# Shaping a minibinder for a putative ArsR family regulator

Target, a putative ArsR family transcriptional regulator from the Terrabacteria group: MGDRKFYGGSRLTNAGAADTSGALSVEDVRRARAALEGLDVTSWSGRFELLSDANRLRLLLCLHHAPGICVTDLSVALGMSGTAVSHALRLLRSQGWVSATRDGRSMRYQLADDTVHQLLHSIGATHFHDETPTPGHTHS

Starting minibinder, 91 residues: MSDKEILEELKEDLDIFKDLREELKNTDDEEEIHLLLDYVDAAMKESQPEFYKKVQKIKDLKELKKYLDETIKKQIKILEERVKEYEERLQ

The two are predicted to dock like this:
Amino acid sequence: MGDRKFYGGSRLTNAGAADTSGALSVEDVRRARAALEGLDVTSWSGRFELLSDANRLRLLLCLHHAPGICVTDLSVALGMSGTAVSHALRLLRSQGWVSATRDGRSMRYQLADDTVHQLLHSIGATHFHDETPTPGHTHS
Amino acid sequence: MSDKEILEELKEDLDIFKDLREELKNTDDEEEIHLLLDYVDAAMKESQPEFYKKVQKIKDLKELKKYLDETIKKQIKILEERVKEYEERLQ
């Protein structure tokens, strides 16, 4: 079974050492640039920066499992103060990751960004809402 | 919790309330005012549990905004006094 990698041959040992050109692989540079043009790296960098806070990540996981949760219940679930929870929700809403729906004088919060939802799934988060048993009719 | 940890938490809360007050001053939108109300109510739940009941009696949006601003202002003063107290304890 032969070596499929180019650099394993005697050609590399002899030819590469004598070349003073300093030339780049034009094809490798072209492919690398195309990858960068196909992705908004600055936008993605901002998303990862926002996700790097453990408490914000824990909050997003709560919203994934319990969409429509209120701040008081989030505070209990997270072991965070109401001030800290509301501040995190404000930030995540301003980025479009969380939305709020008014229920009288209180608000209910849910994930609002499909990309964030998919990222949570990629780290192993699962959504089990539909597996909750529905109460049946009572027979009398 | 150490006195130093309590001081840092108080300073963070103070900054948050100052920012909430500034945002409130810059909006007359009903939905944004209700969002700010929800944020303040959550933060005040332990210290002022009657806040929610008082707010429910206010029907006029301008009155609601005024009451919310007064509430935030009072909380900022309380937090400033507590920050000063803990800074003195740590000297």
């Amino acid at each position: 079974m032969g070596d499929r990698k180019f650099y394993g041959g005697s050609r590399l040992t002899n030819a590469g050492a004598a070349d003073t050109s300093g030339a780049l692989s034009v094809e490798d540079v072209r492919r690398a640039r195309a990858a960068l043009e196909g992705l908004d790296v600055t936008s993605w960098s901002g998303r990862f920066e926002l996700l790097s806070d453990a408490n914000r990540l824990r909050l997003l996981l709560c919203l994934h499992h319990a969409p429509g949760i209120c701040v008081t219940d989030l505070s209990v679930a997270l072991g965070m103060s109401g001030t800290a929870v509301s501040h995190a929700l404000r930030l995540l809403r301003s980025q479009g990751w969380v939305s709020a729906t008014r229920d009288g004088r209180s608000m209910r919060y849910q994930l609002a960004d499909d990309t964030v939802h998919q990222l949570l799934h990629s780290i192993g988060a699962t959504h089990f809402h539909d597996e909750t048993p529905t109460p049946g009719h009572t027979h009398s | 919790m150490s006195d130093k940890e309590i001081l840092e938490e108080l300073k963070e809360d103070l900054d948050i309330f100052k920012d909430l007050r500034e945002e409130l001053k810059n909006t007359d939108d009903e939905e944004e005012i209700h969002l700010l109300l929800d944020y303040v109510d959550a933060a005040m739940k332990e210290s002022q549990p009657e806040f929610y009941k008082k707010v429910q009696k206010i029907k006029d949006l301008k009155e609601l905004k005024k009451y919310l601003d007064e509430t935030i202002k009072k909380q900022i003063k309380i937090l400033e006094e507590r920050v000063k107290e803990y800074e003195e304890r740590l000297q």

The target site combines helical residues, including Val71, Thr83, Ser86, His87, Arg90 and Arg93, with strand residues Ala100, Arg102, Met107 and Tyr109 and loop residue Arg105. Its arginines offer both positive charges and long side chains to lean against. The binder approaches mainly with helices 1 and 2.

All structures and binding effects here are computed, not measured. Each variant is compared with the parent sequence, meaning the best design so far.

## 1. L20F+L35F

Is L20F+L35F a gain or a loss for binding?

Result: A predicted gain, and the variant becomes the parent sequence. In binder helix 1, Phe20 rests against target Arg90, as leucine does. In helix 2, Phe35 retains target Arg93 and Met107 and also reaches Ala100. Binder Tyr39 gains a hydrogen bond to Arg93, while binder Glu30 and Glu31 lose their salt bridges to target Arg102, and binder Ala42 leaves target Gly82. The larger rings may fill the interface better, though neither can be credited alone.

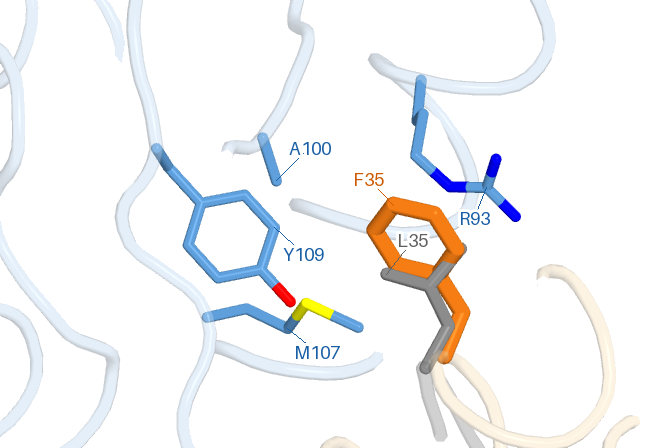
L35F beside target Arg93, Ala100, Met107 and Tyr109, with the old side chain gray, the new one orange and target residues blue. These views use one predicted model apiece and draw its polar contacts as dashes; the discussion ignores those that don't recur across predictions.

## 2. E32Y+D38L

True or false: E32Y+D38L changes binding very little.

Result: False; predicted binding deteriorates sharply. In the parent's helix 2, Glu32 forms a salt bridge with target Arg93, and Asp38 touches target Met107 and hydrogen-bonds to Tyr109. The variant cannot be placed reliably, but removing carboxylates beside an arginine-rich surface is a plausible cost.

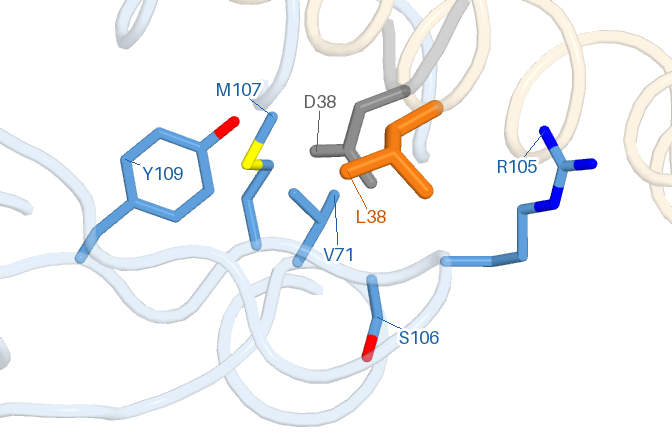
D38L, overlaid on the parent's pose, near target Val71, Arg105, Met107 and Tyr109.

## 3. E32W+L37I

What's the verdict on E32W+L37I?

Result: Unfavorable, with much weaker predicted binding and no dependable bound arrangement. Tryptophan cannot replace binder Glu32's charge pairing with target Arg93. Binder Leu37, also in helix 2, has no lasting target contact, although beta-branched isoleucine could make that helix less stable.

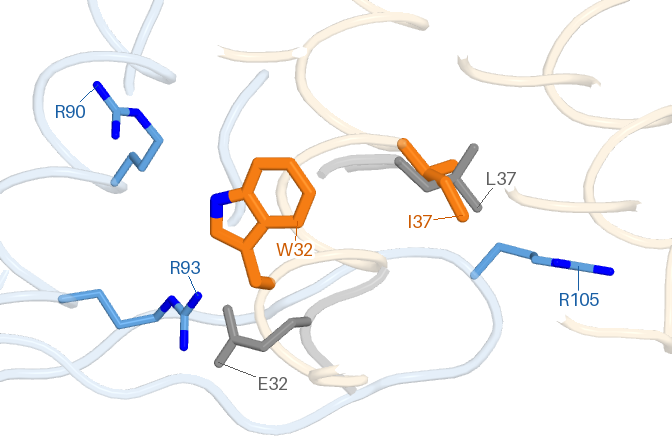
E32W+L37I, overlaid on the parent's pose, near target Arg90, Arg93 and Arg105.

## 4. F20G+Y39K

Would you call F20G+Y39K a gain or a loss?

Result: A large computed loss, with the binder's placement uncertain. The parent's Tyr39, in helix 2, lies against target Ser86 and Arg90, with a backbone hydrogen bond to Ser86 and a hydrogen bond to Arg93. Lysine would bring positive charge among those arginines. Glycine removes binder Phe20's ring from Arg90 and may loosen helix 1.

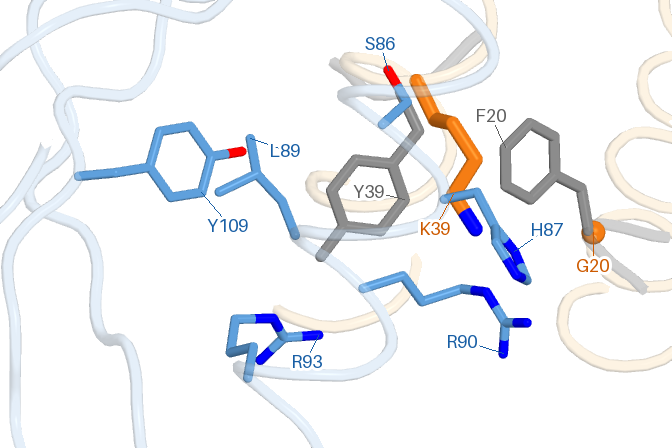
F20G+Y39K, overlaid on the parent's pose, near target Ser86, Arg90 and Arg93.

## 5. F35Q+V55Q

True or false: F35Q+V55Q leaves binding about the same.

Result: False; modelled binding falls steeply, and no convincing complex emerges. Polar glutamine is probably a poor substitute for binder Phe35 against target Arg93, Ala100 and Met107. Binder Val55, in helix 3, makes no consistent target contact in the parent, so any effect there may be indirect.

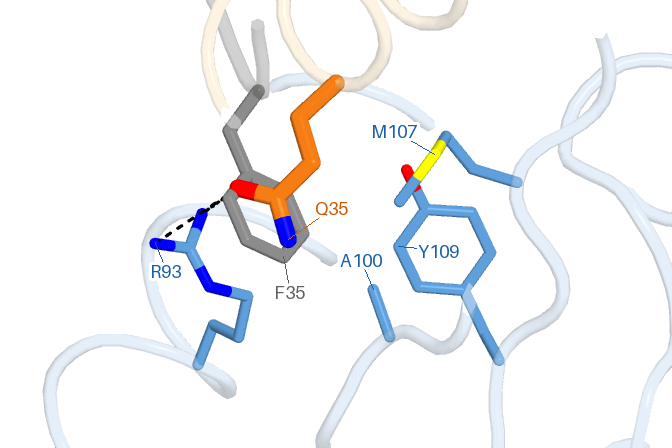
F35Q with target Arg93, Ala100, Met107 and Tyr109.

## 6. F35V+K45F

What's the verdict on F35V+K45F?

Result: Unfavorable, with weaker predicted binding. Binder Val35 still meets target Arg93 but loses Ala100 and Met107, apparently for lack of reach. Further along helix 2, Lys45 only grazes target Thr72, whereas Phe45 settles against target Arg105. Binder Tyr39 gains contact with target Tyr109 but loses its hydrogen bond to Arg93. The new packing seems insufficient to cover the losses.

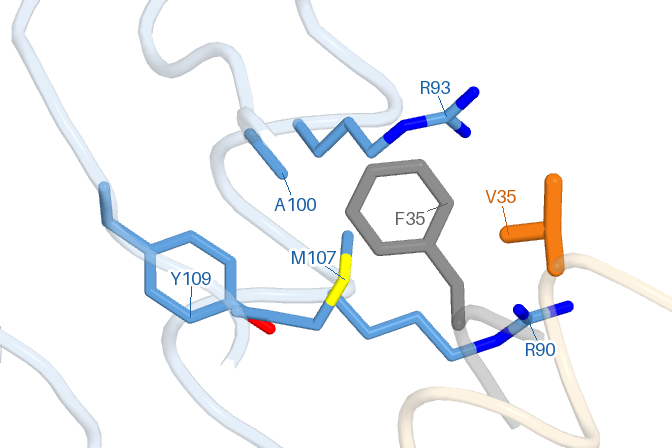
F35V with target Arg90, Arg93, Ala100, Met107 and Tyr109.

## 7. F35S+Y39F

In your view, is F35S+Y39F a gain or a loss?

Result: A heavy predicted loss, without a trustworthy bound structure. Serine offers little of the surface that binder Phe35 presents to target Ala100 and Met107. Phenylalanine preserves binder Tyr39's ring but lacks a hydroxyl to bond with target Arg93. Either change could contribute.

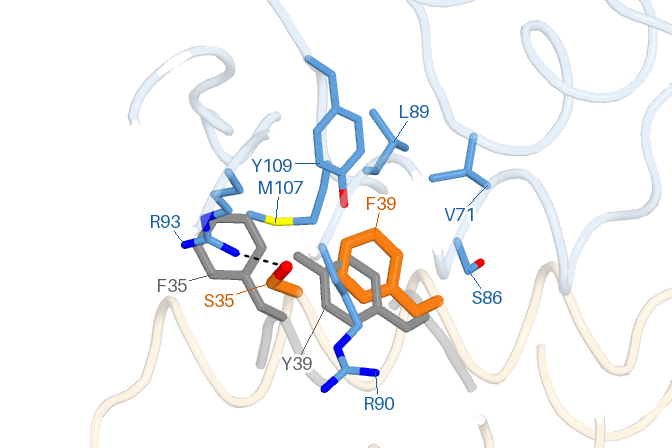
F35S+Y39F with target Ser86, Arg90, Arg93, Met107 and Tyr109.

## 8. F35M+A43V

True or false: F35M+A43V makes little difference to binding.

Result: False; computed binding is far weaker, and the docking is unresolved. Methionine is hydrophobic but lacks binder Phe35's flat, rigid face. Binder Ala43, in helix 2, sits against target Thr83, where valine might crowd the interface. The effects cannot be separated.

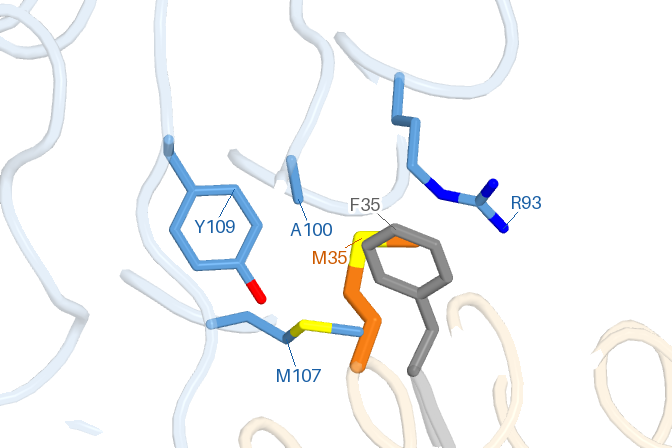
F35M with target Arg93, Ala100, Met107 and Tyr109.

## 9. E23G+F35V

How does E23G+F35V fare?

Result: Very unfavorably in the prediction, with no reliable placement. Glycine removes binder Glu23's salt bridge to target Arg90 and may destabilize helix 1. F35V also appears in the milder loss of variant 6, which suggests that E23G adds harm, although K45F there clouds the comparison.

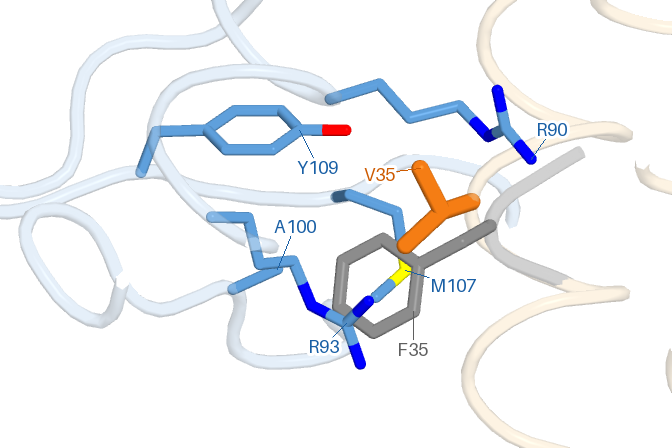
F35V amid target Arg90, Arg93, Ala100, Met107 and Tyr109.

## 10. I16H+H34S

Does I16H+H34S bring a gain or a loss?

Result: A large modelled loss. In binder helix 1, His16 keeps isoleucine's contacts with target Thr83 and His87. In helix 2, Ser34 still hydrogen-bonds to target Arg102 but loses the packing supplied by histidine's ring. That loss, or greater polarity at position 16, may matter, but such modest contact changes do not explain the size of the drop.

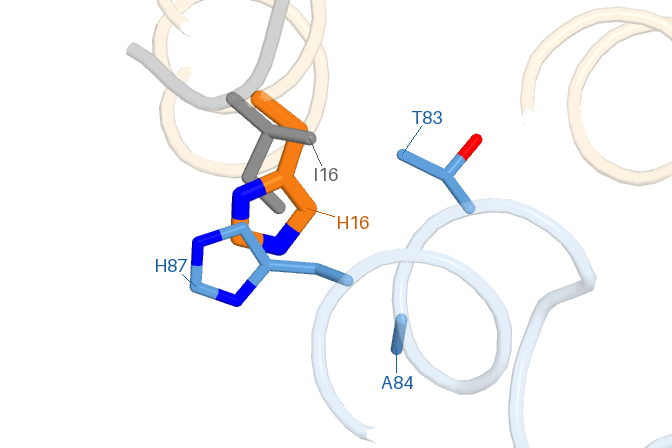
I16H with target Thr83, Ala84 and His87.

## 11. F20L+K45F

True or false: F20L+K45F hardly alters binding.

Result: False; expected binding worsens greatly, and the complex is poorly defined. Binder position 20 returns to leucine beside target Arg90, while phenylalanine replaces a lysine that only skims target Thr72. The Phe20 ring may be valuable, but K45F also appears in an earlier loss and could share responsibility.

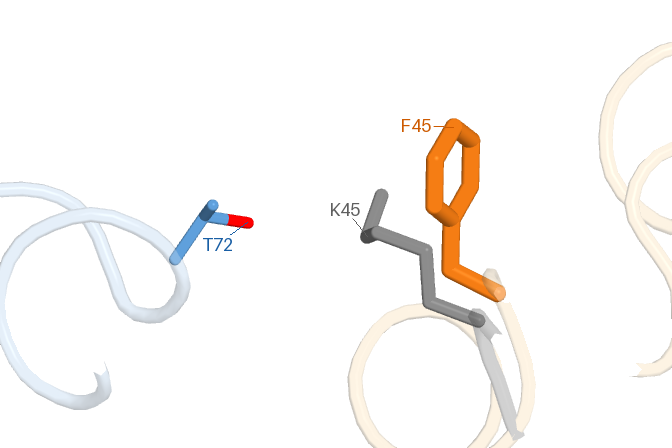
K45F, overlaid on the parent's pose, near target Thr72.

## 12. I16T+A42Y

What's the verdict on I16T+A42Y?

Result: Strongly unfavorable for predicted binding, with no settled arrangement. Binder Ala42, in helix 2, nestles against target Val71, where tyrosine may not fit. Threonine at binder position 16 also reduces the nonpolar surface available to target Thr83 and His87.

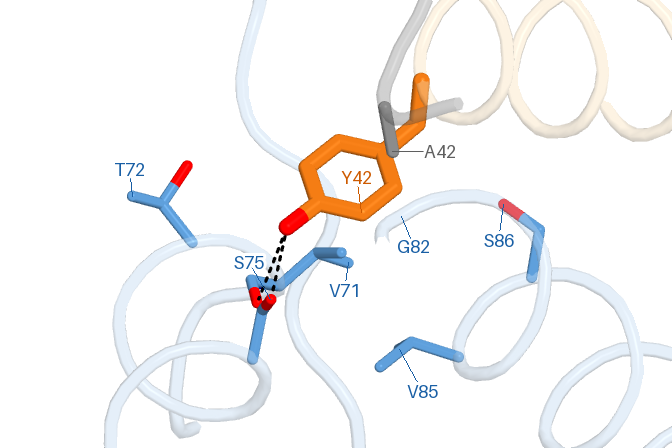
A42Y with target Val71, Thr72, Gly82 and Ser86.

## 13. I16V+Y52E

Would you expect a gain or a loss from I16V+Y52E?

Result: A computed gain, and both substitutions join the parent sequence. Binder Val16 maintains contact with target Thr83 and His87 using a smaller, still nonpolar side chain. In helix 3, Tyr52 leans on target Arg105, whereas Glu52 only brushes it. Added negative charge may suit this basic site, but no new contact accounts for the improvement.

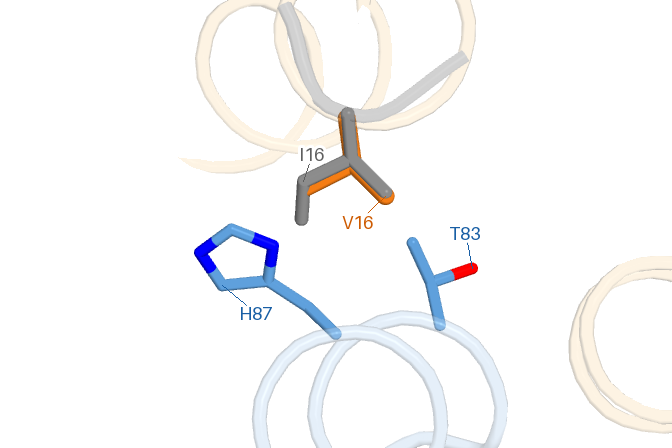
I16V with target Thr83 and His87.

## 14. F35D+Q56Y

True or false: F35D+Q56Y binds much like the parent sequence.

Result: False; predicted binding deteriorates severely. Binder Asp35 forms salt bridges with target Arg90 and Arg93 but gives up the ring's packing against Arg93, Ala100 and Met107. In helix 3, Tyr56 stays against target Arg105 without glutamine's hydrogen bond.

Elsewhere, binder Asp38 gains a salt bridge to target Arg102, Tyr39 meets target Tyr109, and Ala43 gains a backbone hydrogen bond to target Thr83. However, binder Phe20 leaves Arg90, Glu32 loses its bridge to Arg93, and His34 loses its hydrogen bond to Arg102. New charge pairs apparently cannot make up for the displaced interactions.

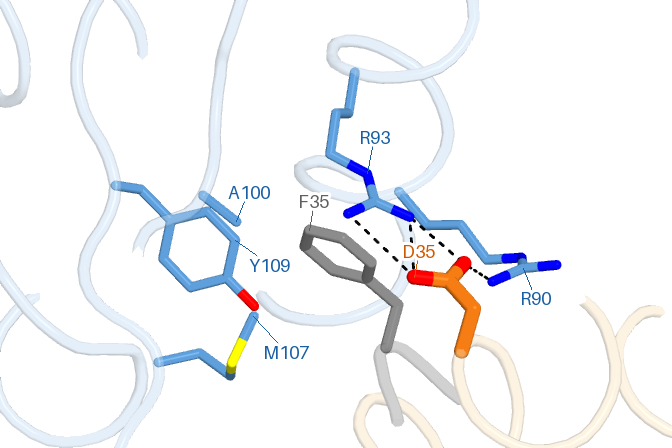
F35D with target Arg90, Arg93, Ala100, Met107 and Tyr109.

## 15. D13M+V16E

How do you judge D13M+V16E?

Result: Unfavorable, with far weaker modelled binding and no credible placement. In the parent's helix 1, Asp13 and Val16 both touch target Thr83, and Val16 also meets His87. Glutamate may put charge where nonpolar contact is preferred, while methionine adds length and removes an acid.

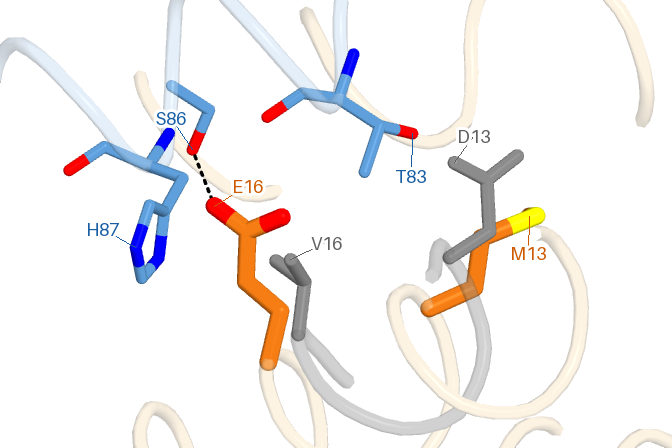
D13M+V16E with target Thr83, Ser86 and His87.

## 16. E23D+Q56Y

Is E23D+Q56Y a gain or a loss?

Result: A predicted gain, and both substitutions are kept. The shorter binder Asp23 preserves the salt bridge to target Arg90 but no longer lies along it, while binder Asp19 gains packing there. Binder Tyr56 rests against target Arg105, losing glutamine's hydrogen bond. A better fit around Arg90 or an aromatic face beside Arg105 could help, but neither is tested alone, and Q56Y also occurs in the loss of variant 14.

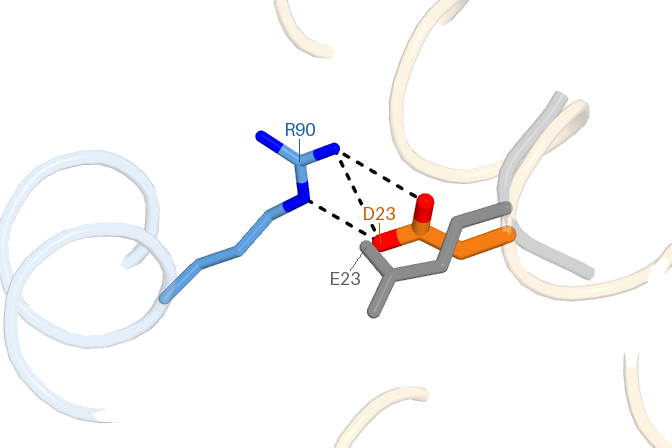
E23D with target Arg90.

## What this target wants from a binder

The best design is variant 16, which carries I16V+L20F+E23D+L35F+Y52E+Q56Y and is predicted to bind far better than the starting design.

Final sequence: MSDKEILEELKEDLDVFKDFREDLKNTDDEEEIHFLLDYVDAAMKESQPEFEKKVYKIKDLKELKKYLDETIKKQIKILEERVKEYEERLQ

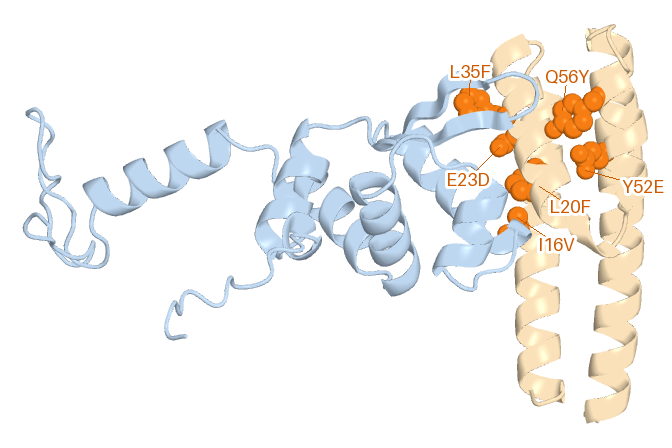
The final complex, with the target pale blue, the binder pale orange and side chains that differ from the start as orange spheres.

The predictions favor an aromatic center on binder helix 2. Phe35 covers target Arg93, Ala100, Met107 and Tyr109, while Tyr39 lies against target Ser86 and Arg90 and hydrogen-bonds to Arg93. Polar binder residues surround this center: Glu32 pairs with Arg93, His34 engages target Arg102, and Asp38 bonds to Tyr109. Small alanines at binder positions 42 and 43 fit against target Val71 and Thr83.

On helix 1, the favored pattern is a compact nonpolar residue at 16 against target Thr83 and His87, with Asp13 alongside, and Phe20 plus acids at 19 and 23 around target Arg90. On helix 3, Tyr56 supplies contact with target Arg105.

The predictions disfavor variants that replace Phe35, even for new salt bridges, or that remove the acids at binder positions 23, 32 or 38, replace His34 or Tyr39, make position 16 polar, or enlarge 42 or 43. Because every substitution is tested with a partner, these preferences for individual positions remain inferences.